Editing a nanobody against a TIGR04255 family protein

The target is a TIGR04255 family protein from the Terrabacteria group.

Target sequence: MGRTYTHPPIVEAVCEFRLSPETQWDLAIPGLLYETLRDRFPHRESRLLPELGIEQSQEGIRQEIRTSERILFFAEDRRMFIQVGPRLIAVNCLKPYPTWTQFKPIIAQTWQSLINTVVVKGIDRIGLRYINQINLA

Starting nanobody, numbered sequentially rather than by an antibody scheme: QVQLVESGGGLVQPRGSLRLSCAASGFTFGALLWSWYRQAPGKEREMVSTIIDFIGKPNYSDSVKGRFTISRDNAKNTVYLHMNSLKPEDTAVYYCNAADLFGSPWGQGTQVTVSS

A model of the two together, with the target as the first chain:
Amino acid sequence: MGRTYTHPPIVEAVCEFRLSPETQWDLAIPGLLYETLRDRFPHRESRLLPELGIEQSQEGIRQEIRTSERILFFAEDRRMFIQVGPRLIAVNCLKPYPTWTQFKPIIAQTWQSLINTVVVKGIDRIGLRYINQINLA
Amino acid sequence: QVQLVESGGGLVQPRGSLRLSCAASGFTFGALLWSWYRQAPGKEREMVSTIIDFIGKPNYSDSVKGRFTISRDNAKNTVYLHMNSLKPEDTAVYYCNAADLFGSPWGQGTQVTVSS
């Protein structure tokens, strides 16, 4: 069977909340978050994940990649997961993507869980994005 | 440059009401998350209320639930905090914050004083 493969865009739906450095974060927090999220995200794993550091100065933007430990809470189908790190929580969805009406309530639940668990002192970053890995050179 | 200007504070009697406003300018894409914080003398800044633009449903700290309401006016790029049934414990400087890809700097805040 001969065919030309098309590479559809890979879009990863991600909503990320990164808290300010003033926010106190300790090792109990991922467990406390898990207790509020486990009904939908029962499976926990630890992973070392790359972290992109972005620094903006008068000299320009500098990027640095390093690894840090994350706790992941997977949904049963393992397409959707919550990523938890120091002062970070993110809702991630891989293909096949949920509809917005399915994704939005999870973001809301996750945010509510975070602000009920952590005394938030400020927000460094919030993002809602798709990740596209398909580029034809 | 993102700028935030809080206003509407003042001296109020217990059980009184105030409306705080926060006007924002300088966003490239508009804010995705609006929040109100407060800081009483000698205490740490604490979150009071939040609203995420694409969610729409606000969140409140337990200390203000049922008494405070956050709302926004997209056309004016402004968020409000409606405060009812005020208590002396609500005395603080109130700050808004607006975030997109990066958080905003803190503004000057607006003082709310509830007499005892």
């Amino acid at each position: 069977m001969g065919r030309t493969y098309t590479h559809p865009p890979i879009v990863e739906a991600v909503c990320e909340f990164r808290l300010s450095p003033e926010t106190q974060w300790d090792l109990a927090i991922p467990g406390l978050l898990y207790e509020t999220l486990r009904d939908r995200f029962p499976h926990r794993e630890s992973r070392l994940l790359p972290e992109l550091g972005i620094e903006q100065s008068q000299e320009g933007i500098r990027q640095e990649i390093r690894t840090s430990e994350r706790i992941l809470f997977f949904a049963e189908d393992r397409r959707m997961f919550i990523q938890v790190g120091p002062r970070l929580i993110a809702v991630n969805c891989l293909k096949p993507y949920p509809t917005w009406t399915q994704f939005k309530p999870i973001i809301a639940q996750t945010w509510q869980s975070l602000i009920n668990t952590v005394v938030v002192k400020g927000i460094d970053r919030i993002g809602l994005r798709y990740i596209n890995q398909i580029n034809l050179a | 440059q993102v700028q935030l200007v809080e206003s509407g504070g003042g001296l109020v009697q217990p059980r009184g009401s105030l409306r705080l406003s926060c006007a924002a300018s300088g966003f490239t894409f508009g804010a995705l998350l609006w929040s109100w914080y407060r800081q009483a003398p000698g205490k740490e800044r604490e979150m009071v209320s939040t609203i995420i633009d694409f969610i729409g449903k606000p969140n409140y700290s337990d200390s203000v639930k049922g008494r405070f309401t956050i709302s926004r006016d997209n056309a004016k790029n402004t968020v409000y905090l409606h405060m009812n049934s005020l208590k002396p414990e609500d005395t603080a400087v109130y700050y808004c914050n607006a975030a997109d890809l990066f958080g905003s700097p803190w503004g000057q805040g607006t003082q709310v004083t509830v007499s005892s």

However plausible they look, the structures and binding effects described here are computed, not measured.

Mutant 1. What does I55->W + N59->Y do? In the binder's CDR2, I55 rests against the target's helical K104, I107 and A108, while N59 hydrogen-bonds to target Q112 and touches I115. Prediction: A large loss, so the starting design remains the reference. The mutant cannot be placed reliably on the target. Aromatic rings may be too bulky beside this helix, though neither edit can be singled out.

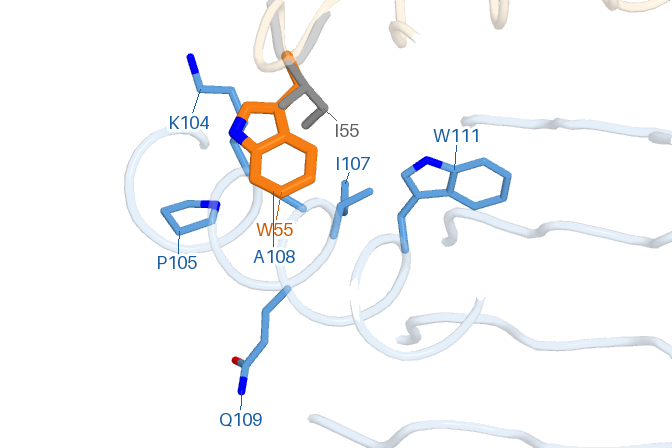
I55->W overlaid on the reference pose near target K104, I107, A108 and W111, with the old side chain gray, the new one orange and target residues blue. Throughout, dashed lines are the polar contacts of just the one model drawn; the text counts only contacts that most of the models share.

Mutant 2. How does L33->K + D100->G fare? L33 in CDR1 contacts target F17, W111 and I126, and D100 in CDR3 pairs its backbone with that of I126. Prediction: The mutant is expected to bind far more weakly than the reference. No dependable binding mode emerges. A charged lysine among hydrophobic residues is a likely problem, although glycine could also loosen CDR3.

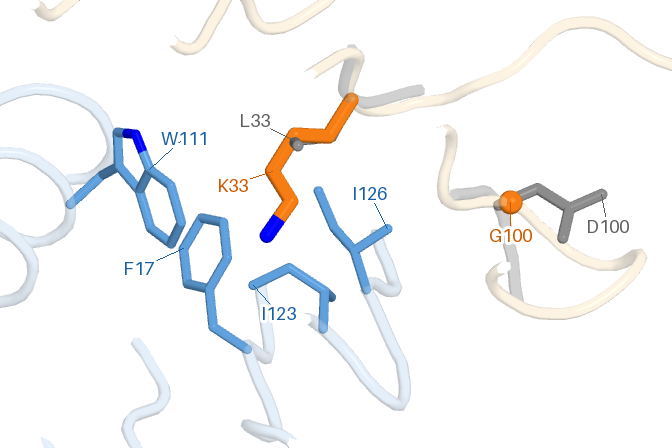
L33->K + D100->G overlaid on the reference pose, with target F17, W111, I123 and I126.

Mutant 3. What follows from L101->Y? This CDR3 leucine only grazes the target strand at D124, R125 and I126. Prediction: Binding is essentially unchanged in the calculation, and the reference stays. Y101 forms a backbone hydrogen bond with target I126 and meets G127, while binder S104 bonds to the backbone of target D124. Binder L33 loses target F17, which may offset these additions.

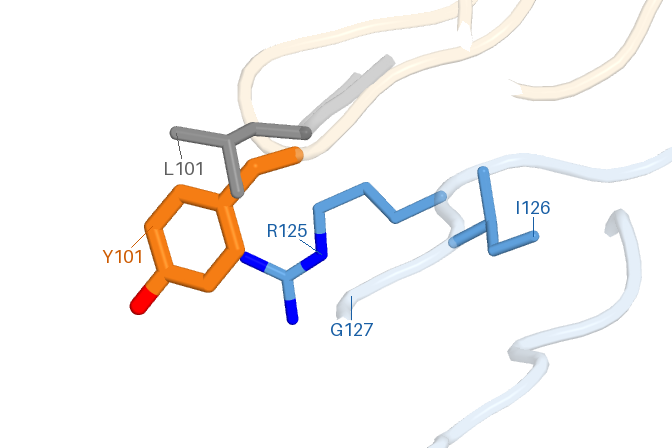
L101->Y beside target R125, I126 and G127.

Mutant 4. What happens with N59->M? The binder's asparagine hydrogen-bonds to target Q112 and lies against I115. Prediction: The calculation strongly disfavors the edit relative to the reference. The modelled complex is too uncertain to read. Methionine cannot reproduce the amide's hydrogen bonding, and it is longer, as is the tyrosine in mutant 1. This suggests a site suited to a compact polar residue.

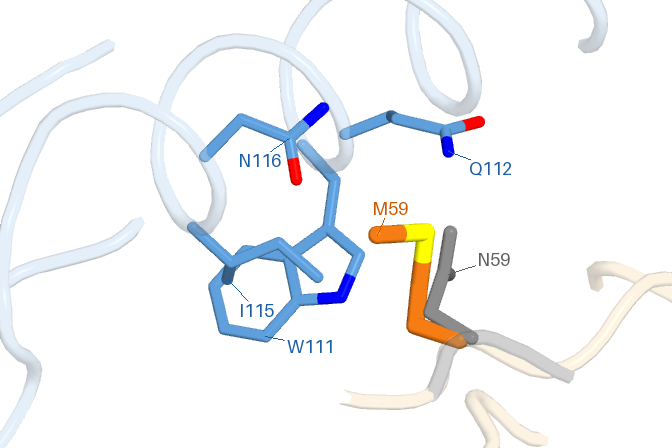
N59->M superimposed on the reference pose, with target W111, Q112, I115 and N116.

Mutant 5. And I55->E? The binder's isoleucine covers target K104, I107 and A108. Prediction: The effect is strongly negative compared with the reference. No trustworthy pose is found. Glutamate could in principle pair with the target's lysine, but this patch probably needs a hydrophobic partner, and stripping water from a carboxylate is costly.

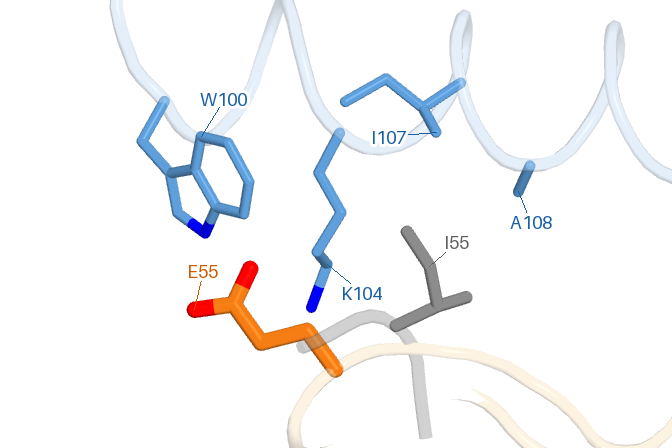
I55->E overlaid on the reference pose, with target W100, K104, I107 and A108.

Mutant 6. Where does L33->G + D100->T lead? Binder L33 sits among target F17, W111 and I126, and binder D100 bonds to the I126 backbone. Prediction: To a loss against the reference. T100 keeps the backbone bond, but G33 merely brushes I126. Binder I52 and A99 gain contact with target I126, and binder I55 with W111, while binder M47 leaves W111 and T50 loses its hydrogen bond to it. This repacking probably cannot replace the missing leucine, though threonine may contribute to the loss.

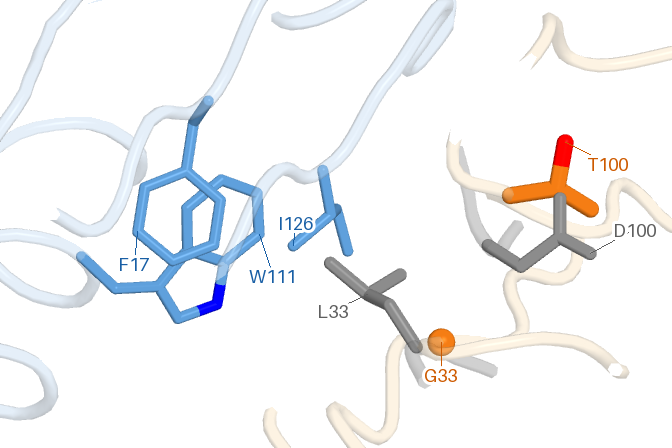
L33->G + D100->T with target F17, W111 and I126.

Mutant 7. What comes of I52->P + L101->F? I52 in CDR2 leans on target F17 and W111, whereas binder L101 hardly reaches the target's D124 to I126 strand. Prediction: This pair is expected to bind much more weakly than the reference. Its position on the target is unresolved. Proline may distort CDR2 while removing hydrophobic packing, and it is the likelier cause because an aromatic ring at 101 is tolerated in mutant 3.

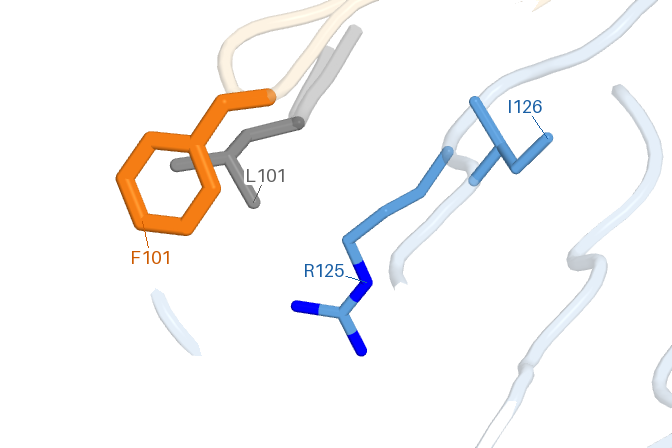
L101->F superimposed on the reference pose, beside target R125 and I126.

Mutant 8. What about exchanging isomers, with I52->L + L101->I? Again, binder I52 contacts target F17 and W111, and binder L101 skims the strand. Prediction: The calculation disfavors the pair, and the reference stands. L52 keeps the same partners and I101 remains loosely engaged, but binder L33 loses target F17 and binder F54 loses target C15. Altered branching at 52 may nudge its hydrophobic neighbours, although the edits are not tested separately.

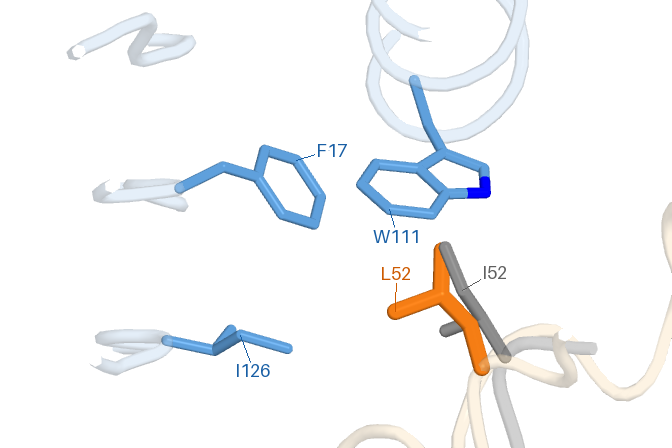
I52->L with target F17, W111 and I126.

Mutant 9. What does P58->T do? This CDR2 proline has no lasting contact with the target. Prediction: A gain, and the mutant becomes the reference, carrying T58 forward. T58 makes no lasting contact either, but its neighbour K57 now lies against target Q112 and hydrogen-bonds to it. Meanwhile, binder M47 leaves target W111 and I115, and binder T50 loses its hydrogen bond to W111. The benefit is probably indirect: removing proline's backbone constraint may let CDR2 settle against the helix.

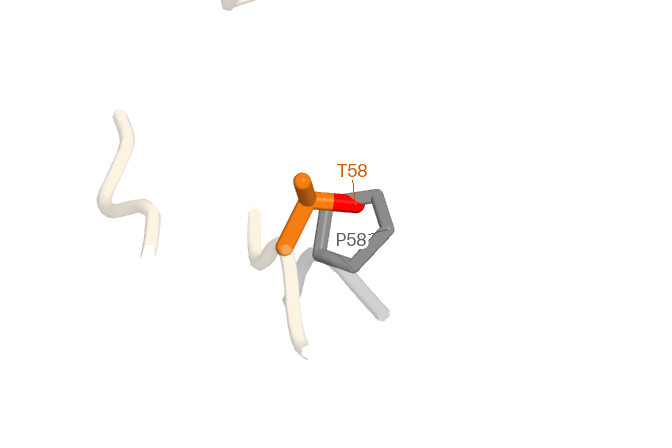
P58->T, with no target residue near enough to be drawn.

Mutant 10. How does A99->I fare? This small CDR3 residue sits against target I123. Prediction: The mutant is expected to bind far more weakly than the new reference. It has no reliable placement. The space beside I123 may admit little more than a methyl group, so isoleucine could push CDR3 away from the strand it pairs with.

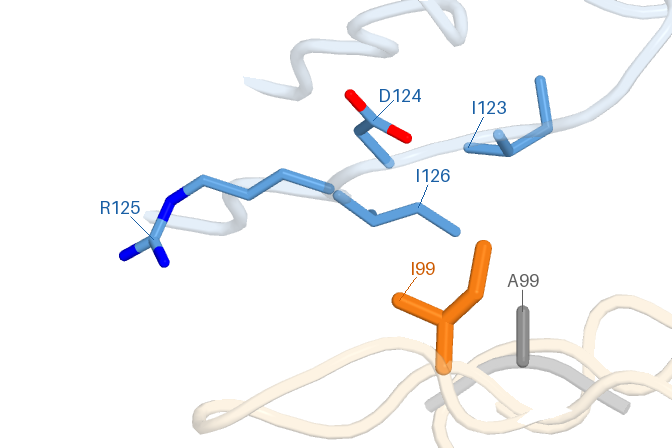
A99->I with target I123, D124, R125 and I126.

Mutant 11. What is the effect of L32->Y? This CDR1 leucine rests on target I126. Prediction: It is strongly negative, and the reference keeps L32. The calculation yields no convincing complex. Tyrosine's rigid ring and polar tip may fit poorly where leucine lies against the strand.

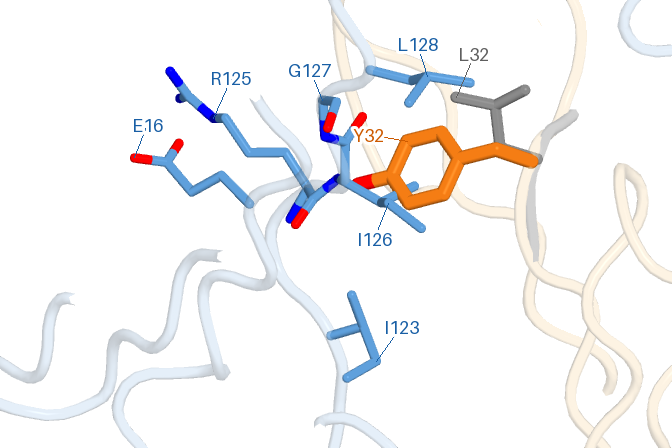
L32->Y overlaid on the reference pose, near target E16, R125, I126 and L128.

Mutant 12. What about the polar edit A99->N? The binder's alanine offers its methyl group to target I123. Prediction: A large loss relative to the reference. The pose is too uncertain to assign contacts. With both isoleucine and asparagine disfavored, size looks like the shared problem, and burying an amide could add a further cost.

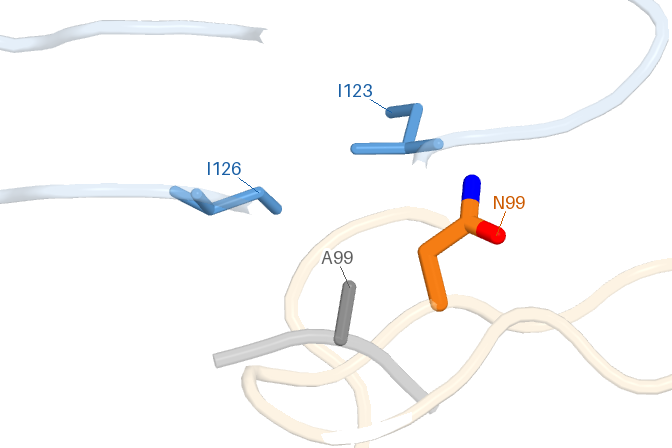
A99->N beside target I123 and I126.

Mutant 13. What happens with L33->I + D100->G? In the current reference, binder L33 touches target F17, W111, I123 and I126, and binder D100 pairs with the I126 backbone. Prediction: There is little change, so neither edit is kept. I33 retains those partners except I123, G100 preserves the backbone bond, and binder I52 loses target F17. Since glycine is tolerated here, lysine becomes the stronger suspect in mutant 2.

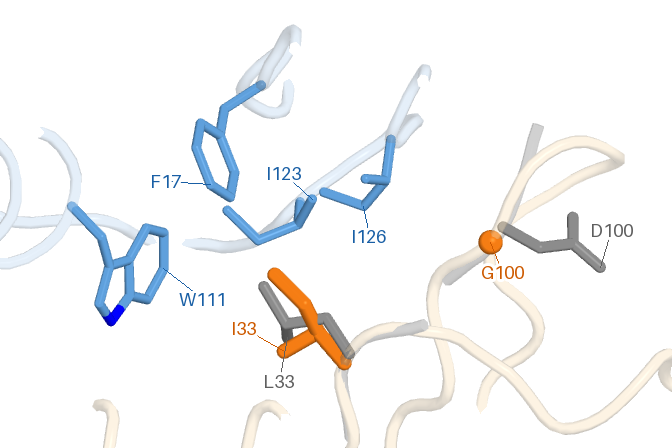
L33->I + D100->G with target F17, W111, I123 and I126.

Mutant 14. Where does K57->I + D100->S lead? Binder K57 lies along target W111 and Q112, hydrogen-bonding to the latter, while binder D100 makes its backbone bond with target I126. Prediction: The mutant is expected to bind more tightly, and both edits join T58 in a new reference. I57 covers target A108, W111 and Q112, and S100 keeps the backbone bond. Binder R45 loses a salt bridge to target E22, and binder L101 loses target G127. Hydrophobic coverage of the helix may outweigh the lost polar interactions, but neither edit can take sole credit.

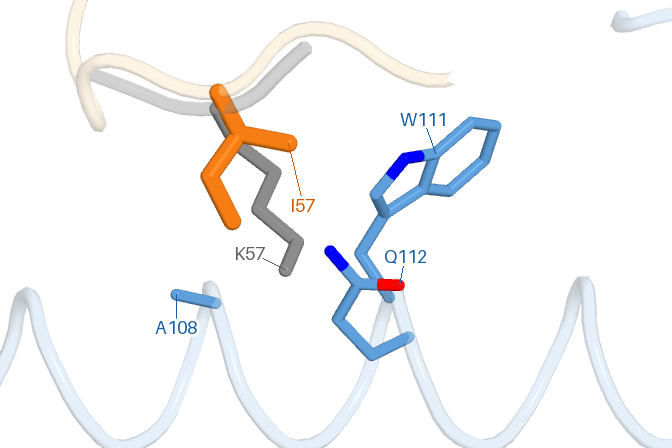
K57->I with target A108, W111 and Q112.

Mutant 15. What follows from G30->P? This CDR1 glycine makes no persistent target contact. Prediction: The effect is roughly neutral, and the reference keeps glycine. P30 also stays clear of the target. Elsewhere, binder L101 and F102 reach target I54, and F102 also meets target Q56. These contacts do not explain the flat result.

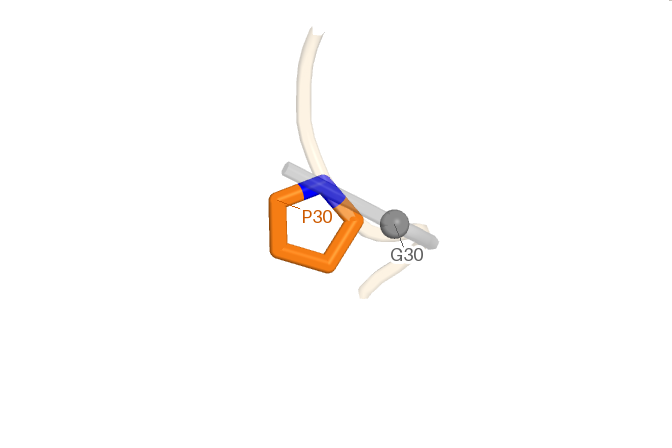
G30->P with the earlier binder overlaid on the new pose and no target residue close enough to show.

Mutant 16. How do L32->Y + A99->I behave together? Binder L32 contacts target I126, and binder A99 contacts target I123. Prediction: The combination is heavily disfavored by the calculation against the reference. No credible pose results. Each edit alone gives a large predicted loss, and pairing them apparently does nothing to relieve the suspected crowding.

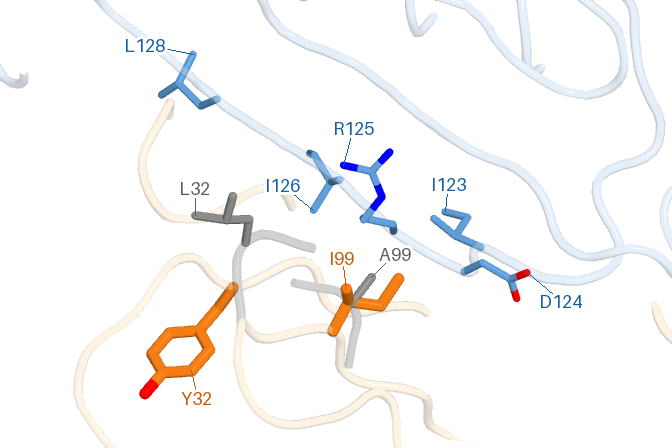
L32->Y + A99->I with target I123, D124, R125, I126 and L128.

Mutant 17. What does A99->I + L101->Y do? Binder A99 touches target I123, and in this reference binder L101 uses its backbone to hydrogen-bond with target R125 and I126. Prediction: A large loss, leaving the reference in place. I99 contacts target I123 and R125, while Y101 gives up those hydrogen bonds and meets target I134. Binder S104 gains a bond to the target's D124 backbone, but binder L33 loses target F17 and I123, and binder F54 loses target I107. Bulk at 99 probably dislodges the interface, given that A99->I alone is strongly disfavored and L101->Y alone is neutral in earlier references.

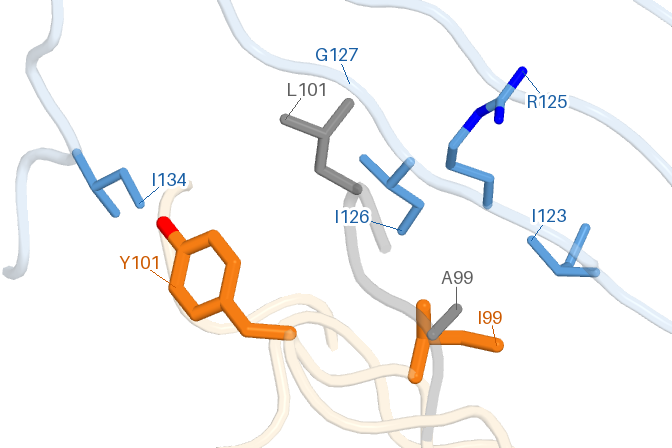
A99->I + L101->Y with target I123, R125, I126, G127 and I134.

The best design overall is mutant 14, which carries K57->I + P58->T + D100->S. Its interface is modelled with confidence, and it is predicted to bind far more tightly than the starting nanobody.

Final sequence: QVQLVESGGGLVQPRGSLRLSCAASGFTFGALLWSWYRQAPGKEREMVSTIIDFIGITNYSDSVKGRFTISRDNAKNTVYLHMNSLKPEDTAVYYCNAASLFGSPWGQGTQVTVSS

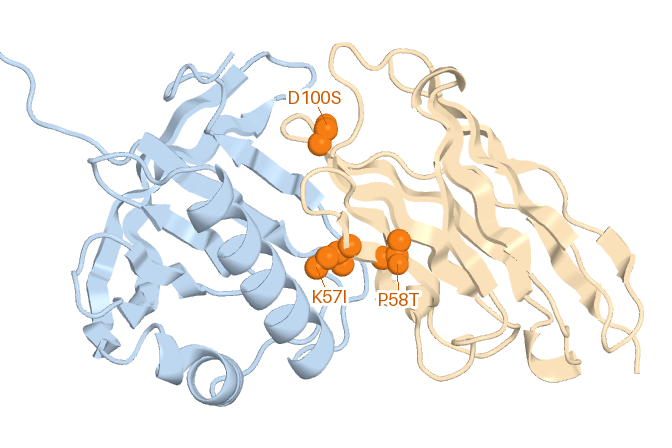
The whole final complex, with the target pale blue, the binder pale orange and the side chains that differ from the start as orange spheres.

For this target, the predictions favor closely fitted hydrophobic side chains over the patch around F17, W111 and I126. The binder supplies leucine at 32, leucine or isoleucine at 33 and isoleucine at 52, with F54 reaching target C15, W100 and L128. Along the target helix, the favored arrangement has isoleucines at binder positions 55 and 57, threonine in place of proline at 58, and a hydrogen-bonding asparagine at 59.

At the target strand, the predictions favor a small alanine at binder position 99 and backbone pairing through 100 and 101, where side-chain identity seems to matter less. The binder's framework residues Y37, E44 and R45 hold the target loop at K121 and G122, though no edit tests them. The changes to avoid, by these calculations, are extra bulk at binder positions 32 and 99, a negative charge at 55 and methionine at 59. Paired edits also point against lysine or glycine at 33 and proline or leucine at 52.